Designing a minibinder for a Lactococcus helix-turn-helix regulator

The target is a helix-turn-helix transcriptional regulator from Lactococcus, or possibly one domain of it.

Target sequence: MLKDRLKTLRHEKRLTQKEVADKLGTSYQTYQQWERGVRTPKIASLNQLAEIFNVSTDYLAGRDDSLDELFNIIRENNPTGEDKQALIQLIDSYFKNRE

Starting binder, 94 residues: SLSRRERAERLRRRLVAVFYEGRRRGASEDEIVRAIREEAARLGVPNIPEILARAVVRVGEGLSPEEFEEYMAMVAKDFVRDAEYDEAQRAALQ

Computed backbone of the complex, before any changes:
């Protein structure tokens, strides 16, 4: 969730909510609402946050960045329909057997 | 009941102790993260996300004792403030 990522990244940088708000040029209350999940930042604000925290906007927007490497590997190999079906079965089997 | 400042100071002290007790014992990062989440919950700050607790532990591993005390003072204030907000939201829904 965006709110959890914002909070985690802020603590990694050892910043207060006020310090992040000041860097953005926004109010303390506006930033706090984003961390609480009450409001969602617009694209421009997400881009600024990504720069402050040195992460991609995609990571902040809620795409699962842990899967980006997987998707890139699959896409770069130009899978056929047969390849895609085989990958689905492998992934399904992996998760069914890891228990 | 304890003020926000008193709750934050108590939480700070306990989480610092948990962190160093784990390090002295040679506990894994996972064990220290779990211990921090459990102790915070015991002190009225439940539902700290695992990724957040892990981030705090990892930052702490790179800090001097003085730096860690200052960092944990900020962390504890944030955790208590968020817990109080969540408590108020739950009370408003009842």
């Amino acid at each position: 969730m965006l709110k959890d990522r914002l909070k985690t990244l802020r603590h990694e940088k050892r910043l207060t909510q006020k310090e992040v708000a000041d860097k953005l040029g926004t109010s303390y209350q506006t930033y706090q609402q984003w961390e609480r999940g009450v409001r969602t930042p617009k694209i421009a604000s997400l881009n600024q946050l990504a720069e402050i925290f040195n992460v991609s906007t995609d990571y902040l927007a809620g795409r699962d960045d842990s899967l980006d490497e997987l998707f890139n590997i699959i896409r770069e190999n130009n899978p056929t329909g047969e390849d895609k079906q085989a990958l689905i079965q492998l992934i399904d089997s992996y998760f069914k057997n890891r228990e | 009941s304890l003020s926000r400042r008193e709750r934050a100071e108590r939480l700070r002290r306990r989480l610092v102790a948990v962190f160093y007790e784990g390090r002295r014992r040679g506990a894994s990062e996972d064990e220290i993260v779990r211990a921090i989440r459990e102790e915070a919950a015991r002190l009225g700050v439940p539902n700290i996300p695992e990724i957040l607790a892990r981030a705090v532990v990892r930052v702490g591993e790179g800090l001097s004792p003085e730096e860690f005390e200052e960092y944990m003072a900020m962390v504890a204030k944030d955790f208590v403030r968020d817990a109080e907000y969540d408590e108020a939201q739950r009370a408003a829904l009842q």

The site comprises the target's helical residues Lys7, Thr8, Arg10, His11, Glu12, Gln17, Tyr28, Gln32, Glu35 and Arg36, and its loop residues Arg14, Leu15, Thr16 and Val38. All structures and binding effects here are computed predictions, not experimental findings. Each step mutates the binder and is compared with the reference, the best design so far.

1. In the binder's third helix, Ile51 grazes target Thr8, while Arg90 in the fourth makes no lasting contact. Is Ile51Glu/Arg90Glu predicted to compromise binding? No, it is predicted to strengthen it, and this becomes the reference. Glu51 still only grazes Thr8, Glu90 stays clear, and binder Tyr71 stops packing against target His11, so the contacts do not explain the gain. Added negative charge may suit a site rich in basic residues, but neither mutation can be credited alone.

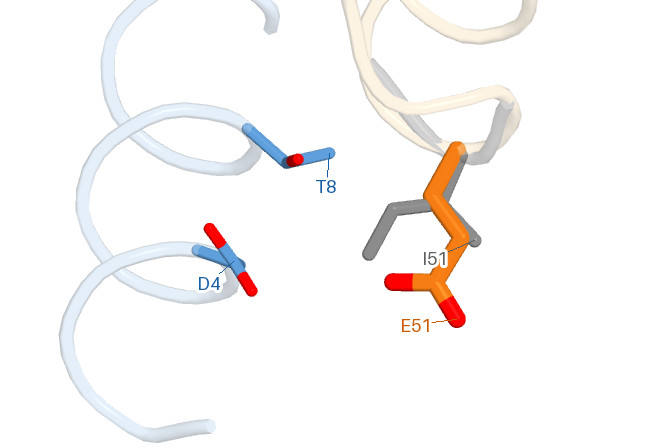
Ile51Glu near target Asp4 and Thr8, with the old side chain gray, the new one orange and target residues blue. Throughout, dashed lines are the polar contacts of just the one model drawn; some don't hold up in repeat predictions, and the text doesn't count them.

2. Binder Glu51 brushes target Thr8, and Tyr71, in the fourth helix, hydrogen-bonds to the backbone of target His11 and rests on Arg14. Is Glu51His/Tyr71Phe likely to make the binder stickier? No, likely far less sticky, and the reference stands. No reliable binding pose emerges. Phenylalanine lacks the hydroxyl needed for that hydrogen bond, a plausible cause, though losing the charge at position 51 could also matter.

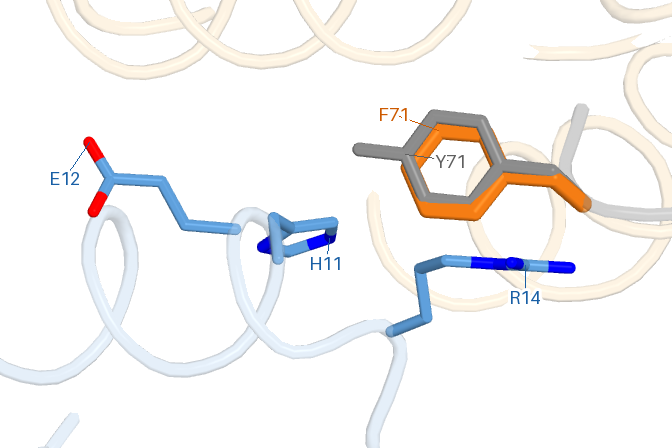
Tyr71Phe, superimposed on the earlier design's pose, with target His11, Glu12 and Arg14.

3. Binder Leu63, in a loop, lies against target Arg14, as does Tyr71 with its bond to the His11 backbone. What does Leu63Asp/Tyr71Glu do to predicted affinity? It lowers it sharply, and the pair is dropped. The binder cannot be placed with confidence. Acids beside an arginine look attractive, but these remove a leucine and an aromatic ring that probably cover its long, flat side chain.

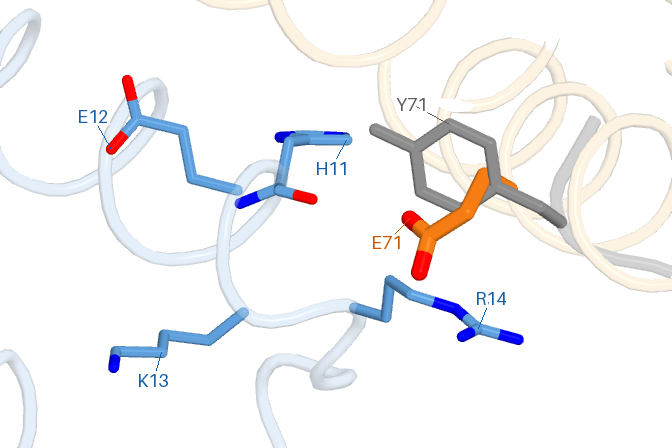
Tyr71Glu, overlaid on the earlier design's pose, with target His11, Glu12, Lys13 and Arg14.

4. Ala55, in the binder's third helix, sits against target Glu12. After Ala55Gln, does the modelled binder bind more or less avidly? Much less avidly, it seems, so alanine stays. Glutamine touches target Thr8 as well as Glu12, yet the extra contact brings no benefit. The helices probably approach too closely here to accommodate a longer side chain comfortably.

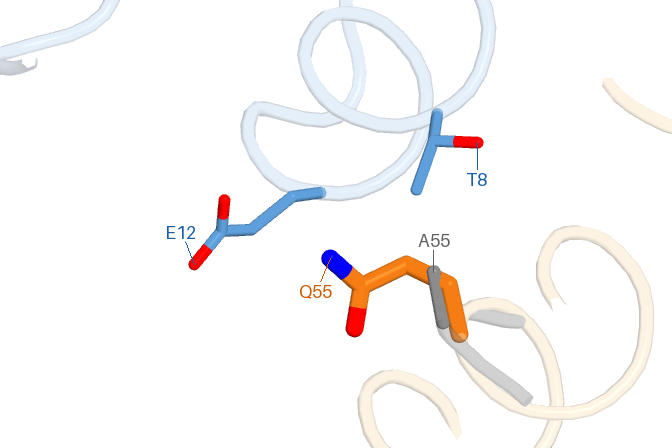
Ala55Gln beside target Thr8 and Glu12.

5. In the binder's fourth helix, Met74 lies across target His11, Arg14 and Thr16, while Arg81 hydrogen-bonds to Gln17 near the like charges of Arg10 and Arg36. Does Met74Trp/Arg81Ser make the predicted association less stable? Yes, far less stable, and neither is kept. Trp74 trades Thr16 for Leu15, and Ser81 bonds to Arg36. Binder Asp82 gains a salt bridge to Arg36, while binder Asp78 nears the like-charged target Glu35. A bulky ring or the lost Gln17 bond may outweigh any relief from repulsion between arginines.

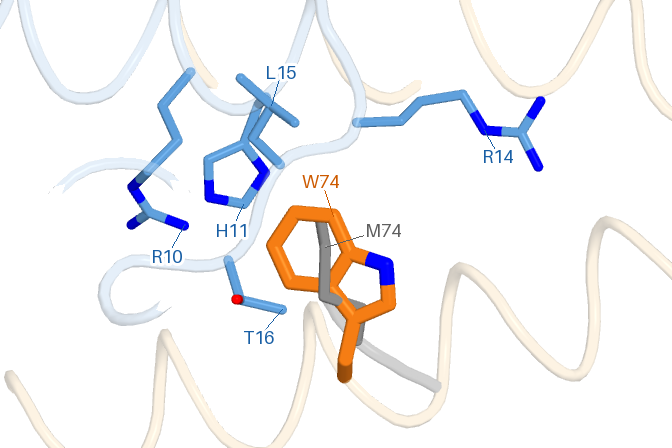
Met74Trp among target Arg10, His11, Arg14, Leu15 and Thr16.

6. Further along the binder's fourth helix, Tyr85 rests against target Arg36. May I ask whether Tyr85Asp reduces the binder's predicted hold? Yes, greatly, and tyrosine is retained. The prediction yields no dependable pose. An aromatic ring can lie broadly against an arginine, and the short aspartate apparently cannot replace that surface, despite its complementary charge.

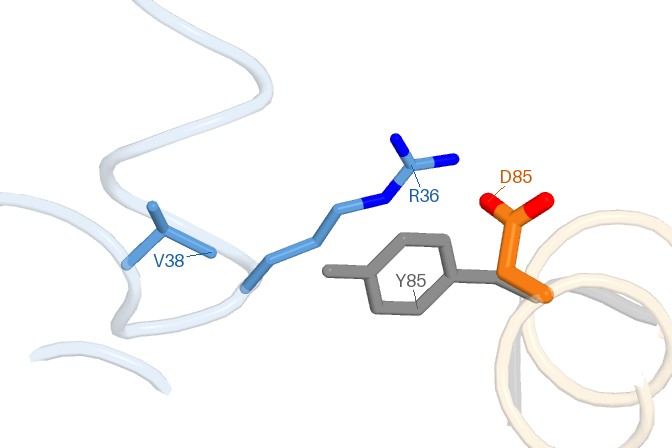
Tyr85Asp, placed on the earlier design's pose, with target Arg36 and Val38.

7. Binder Val75 and Asp78, both in the fourth helix, touch target His11; Asp78 also hydrogen-bonds to it and forms a salt bridge with Arg10. Is Val75Glu/Asp78Glu expected to compromise binding? Yes, severely, so the reference is unchanged. No convincing complex forms in the model. Glu75 may put a charge where a nonpolar contact is needed, or Glu78 may be too long for the aspartate's bonding geometry.

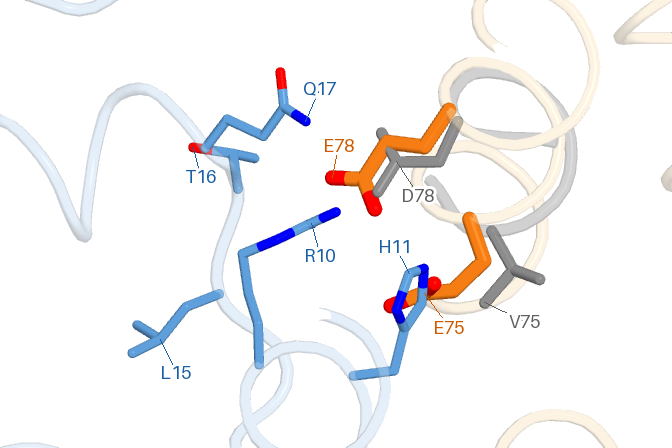
Val75Glu/Asp78Glu, superimposed on the earlier design's pose, with target Arg10, His11, Leu15, Thr16 and Gln17.

8. Tyr20, in the binder's first helix, has no stable contact with the target, while Leu52, in the third, nestles against target Lys7 and His11. Is Tyr20Leu/Leu52Val likely to make the binder stickier? No, likely much less sticky, and the pair is discarded. The pose shifts, Val52 touches only Lys7, and binder Met74 leaves target Thr16. Leu20 remains off the interface but might alter the binder's own packing, so either mutation could be responsible.

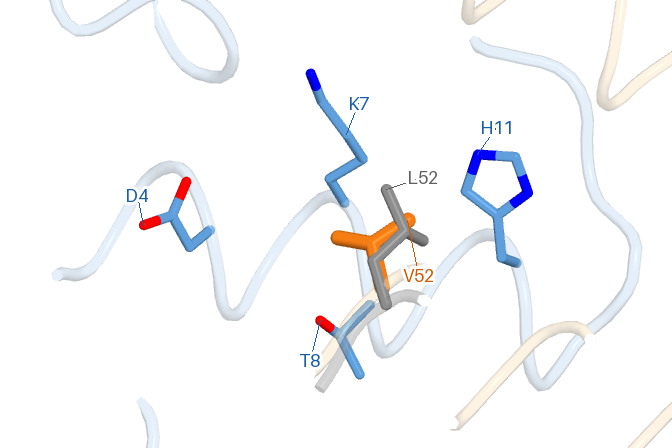
Leu52Val with target Asp4, Lys7, Thr8 and His11.

9. Binder Leu63 covers target Arg14, and binder Tyr85 covers target Arg36. What does Leu63Phe/Tyr85Leu do to computed affinity? It lowers it greatly, and both original residues stay. The binder's placement becomes uncertain. Both replacements are hydrophobic, which suggests that shape matters beside at least one of these arginines, though this step cannot say which.

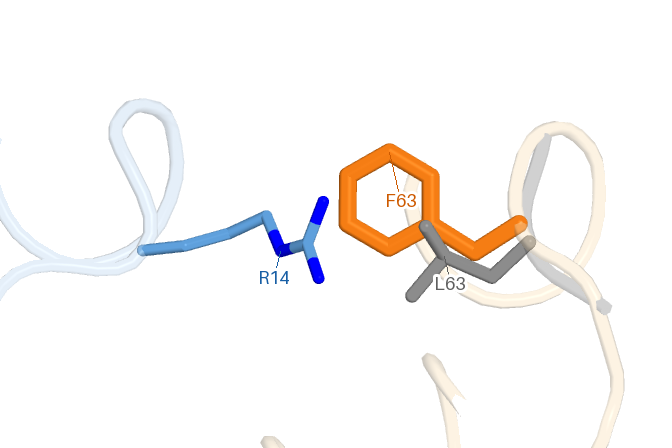
Leu63Phe, overlaid on the earlier design's pose, with target Arg14.

10. Phe79, in the binder's fourth helix, only just reaches target His11. After Phe79Trp, is the binder predicted to bind more or less avidly? More avidly, it seems, and this becomes the reference. Trp79 hydrogen-bonds to His11, and binder Arg81 now packs against target Gln17, although binder Asp78 comes near the negative charge of target Glu35. The likely advantage is the indole NH, which offers a hydrogen bond while keeping the position aromatic.

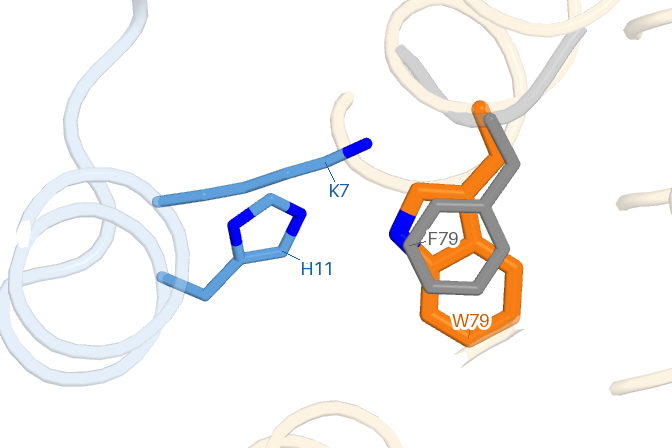
Phe79Trp beside target Lys7 and His11.

11. In the new reference, binder Met74 lies along the target loop at Arg14, Leu15 and Thr16. Does Met74Lys make the modelled association less stable? Yes, much less stable, so methionine remains. Lys74 merely brushes Thr16, and binder Arg81 loses its packing against target Gln17. Lysine is similarly long and flexible, but its charged tip probably prefers water to a place beside Arg14.

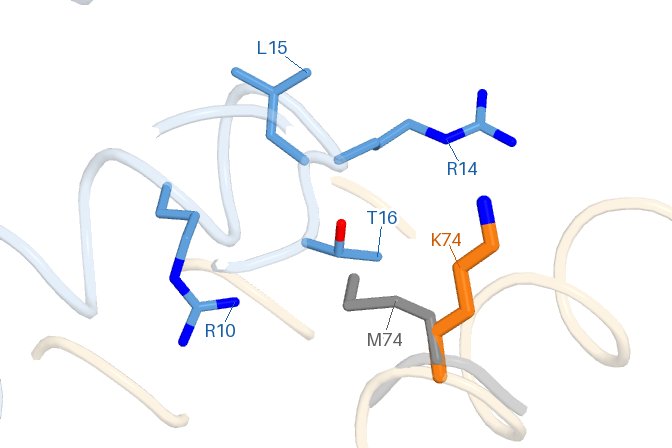
Met74Lys with target Arg10, Arg14, Leu15 and Thr16.

12. Binder Leu63 leans on target Arg14, while Asp82, in the fourth helix, forms a salt bridge with target Lys7 near the like-charged Glu35. Would you expect Leu63Val/Asp82Tyr to reduce the binder's hold? The predicted hold is far weaker, and the pair is set aside. No trustworthy pose is found. Tyrosine cannot form the salt bridge and valine has less reach than leucine; either could account for the loss.

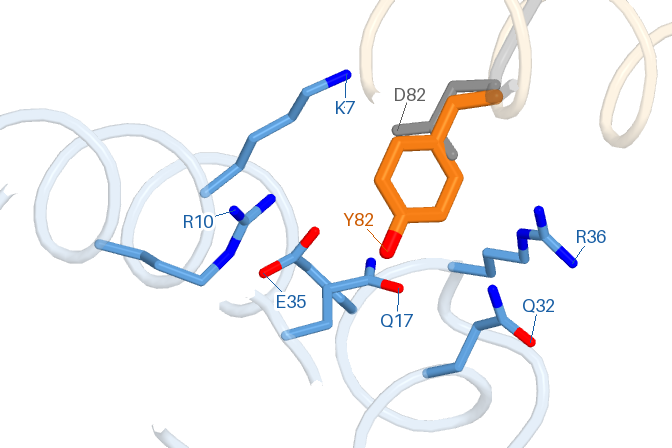
Asp82Tyr, placed on the earlier design's pose, with target Lys7, Arg10, Gln17, Gln32, Glu35 and Arg36.

13. Binder Ala55 still meets target Glu12 with its methyl group. Is Ala55Leu predicted to compromise binding? Yes, heavily, and alanine is kept. Leu55 reaches target Thr8, His11 and Glu12, but binder Val59 loses Glu12 and binder Met74 loses Thr16. Since polar glutamine and nonpolar leucine both fare poorly here, size is the likely problem, with added bulk displacing other contacts.

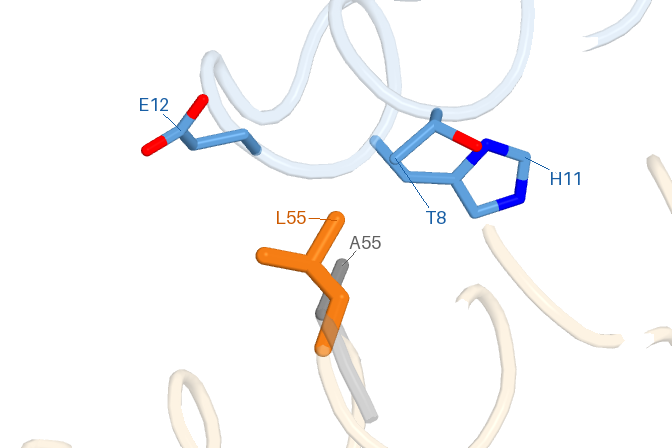
Ala55Leu against target Thr8, His11 and Glu12.

14. Binder Leu52 packs against target Lys7 and His11. Is Leu52Val on its own likely to make the binder stickier? No, binding is likely about the same, and the reference keeps leucine. Val52 retains those partners and adds Thr8, while binder Pro49 meets target Asp4. This casts suspicion on Tyr20Leu in step 8, although that design also lacked Trp79, which may help valine to be tolerated.

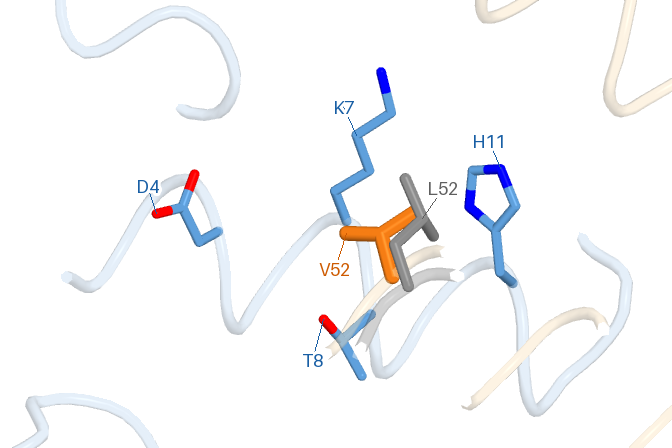
Leu52Val near target Asp4, Lys7, Thr8 and His11.

15. Binder Trp79 hydrogen-bonds to target His11, and binder Tyr85 lies against target Arg36. What does Trp79Ala/Tyr85Asp do to expected affinity? It lowers it steeply, and both rings are retained. The resulting pose is unreliable. Alanine cannot supply tryptophan's hydrogen bond, but Tyr85Asp alone caused a large predicted loss in step 6, so the cost of Trp79Ala cannot be separated out.

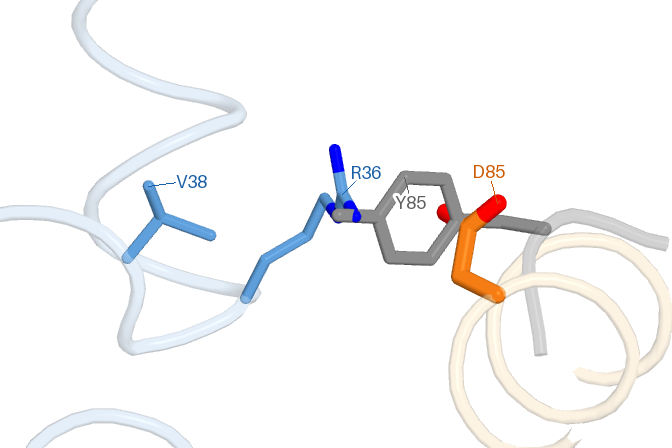
Tyr85Asp beside target Arg36 and Val38.

16. Binder Leu52 offers a nonpolar surface to target Lys7 and His11. After Leu52Glu, does the modelled binder bind more or less avidly? Far less avidly, it seems, so the reference stands. Glu52 packs against Lys7, forms a salt bridge with it and hydrogen-bonds to His11. However, binder Trp79 loses its own bond to His11, binder Arg81 stops packing on target Gln17, and binder Asp78 moves away from target Glu35. The acid may compete with Trp79 and cost more to strip of water than its bonds repay.

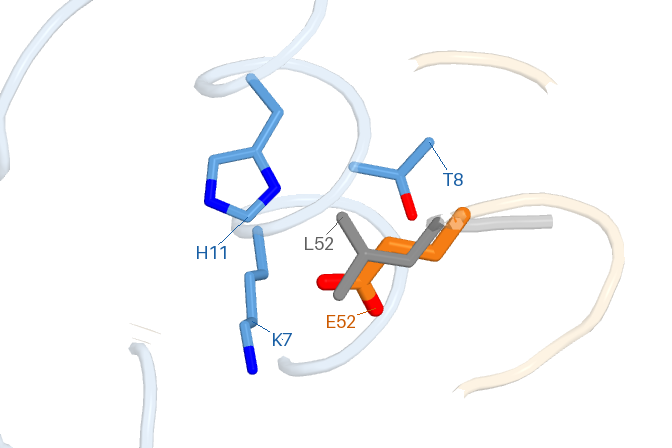
Leu52Glu with target Lys7, Thr8 and His11.

The best design comes from step 10 and carries Ile51Glu/Phe79Trp/Arg90Glu. It is predicted to bind far better than the starting binder, with a confidently modelled interface.

Final sequence: SLSRRERAERLRRRLVAVFYEGRRRGASEDEIVRAIREEAARLGVPNIPEELARAVVRVGEGLSPEEFEEYMAMVAKDWVRDAEYDEAQEAALQ

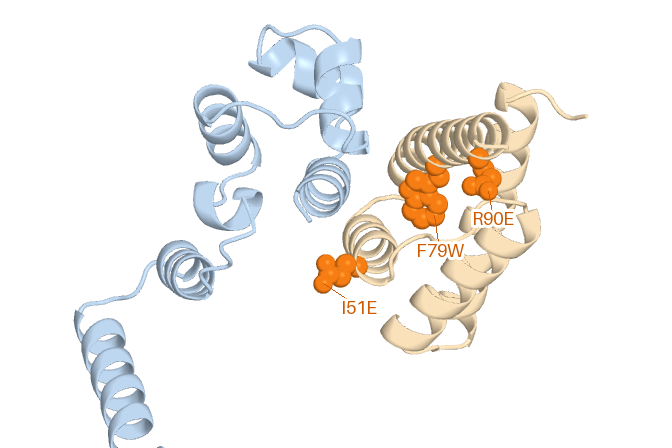
The whole final complex, with the target pale blue, the binder pale orange and side chains that differ from the start as orange spheres.

The predictions favor a binder that surrounds target His11 and covers the neighboring arginines. Around His11, they favor leucine or valine at binder position 52, tryptophan's hydrogen bond at 79, and a small alanine at 55, facing target Glu12. Binder Met74 suits the target loop from Arg14 to Thr16, and the ring of binder Tyr85 suits target Arg36.

Other preferences are less certain because they were tested only in pairs. These are binder Leu63 and Tyr71 against target Arg14, binder Val75 against target His11, the salt bridges from binder Asp78 and Asp82 to target Arg10 and Lys7, and binder Arg81's bond to target Gln17. Binder Val59 touches target Glu12 and Arg14 but was never varied. The favored glutamates at binder positions 51 and 90 lie at or beyond the edge of the interface.

The predictions argue against bulk at binder position 55 and against charged replacements for the packing residues at 52, 74 and 85, even when an opposite charge is close by. On this target, they favor new contacts that leave the existing fit intact.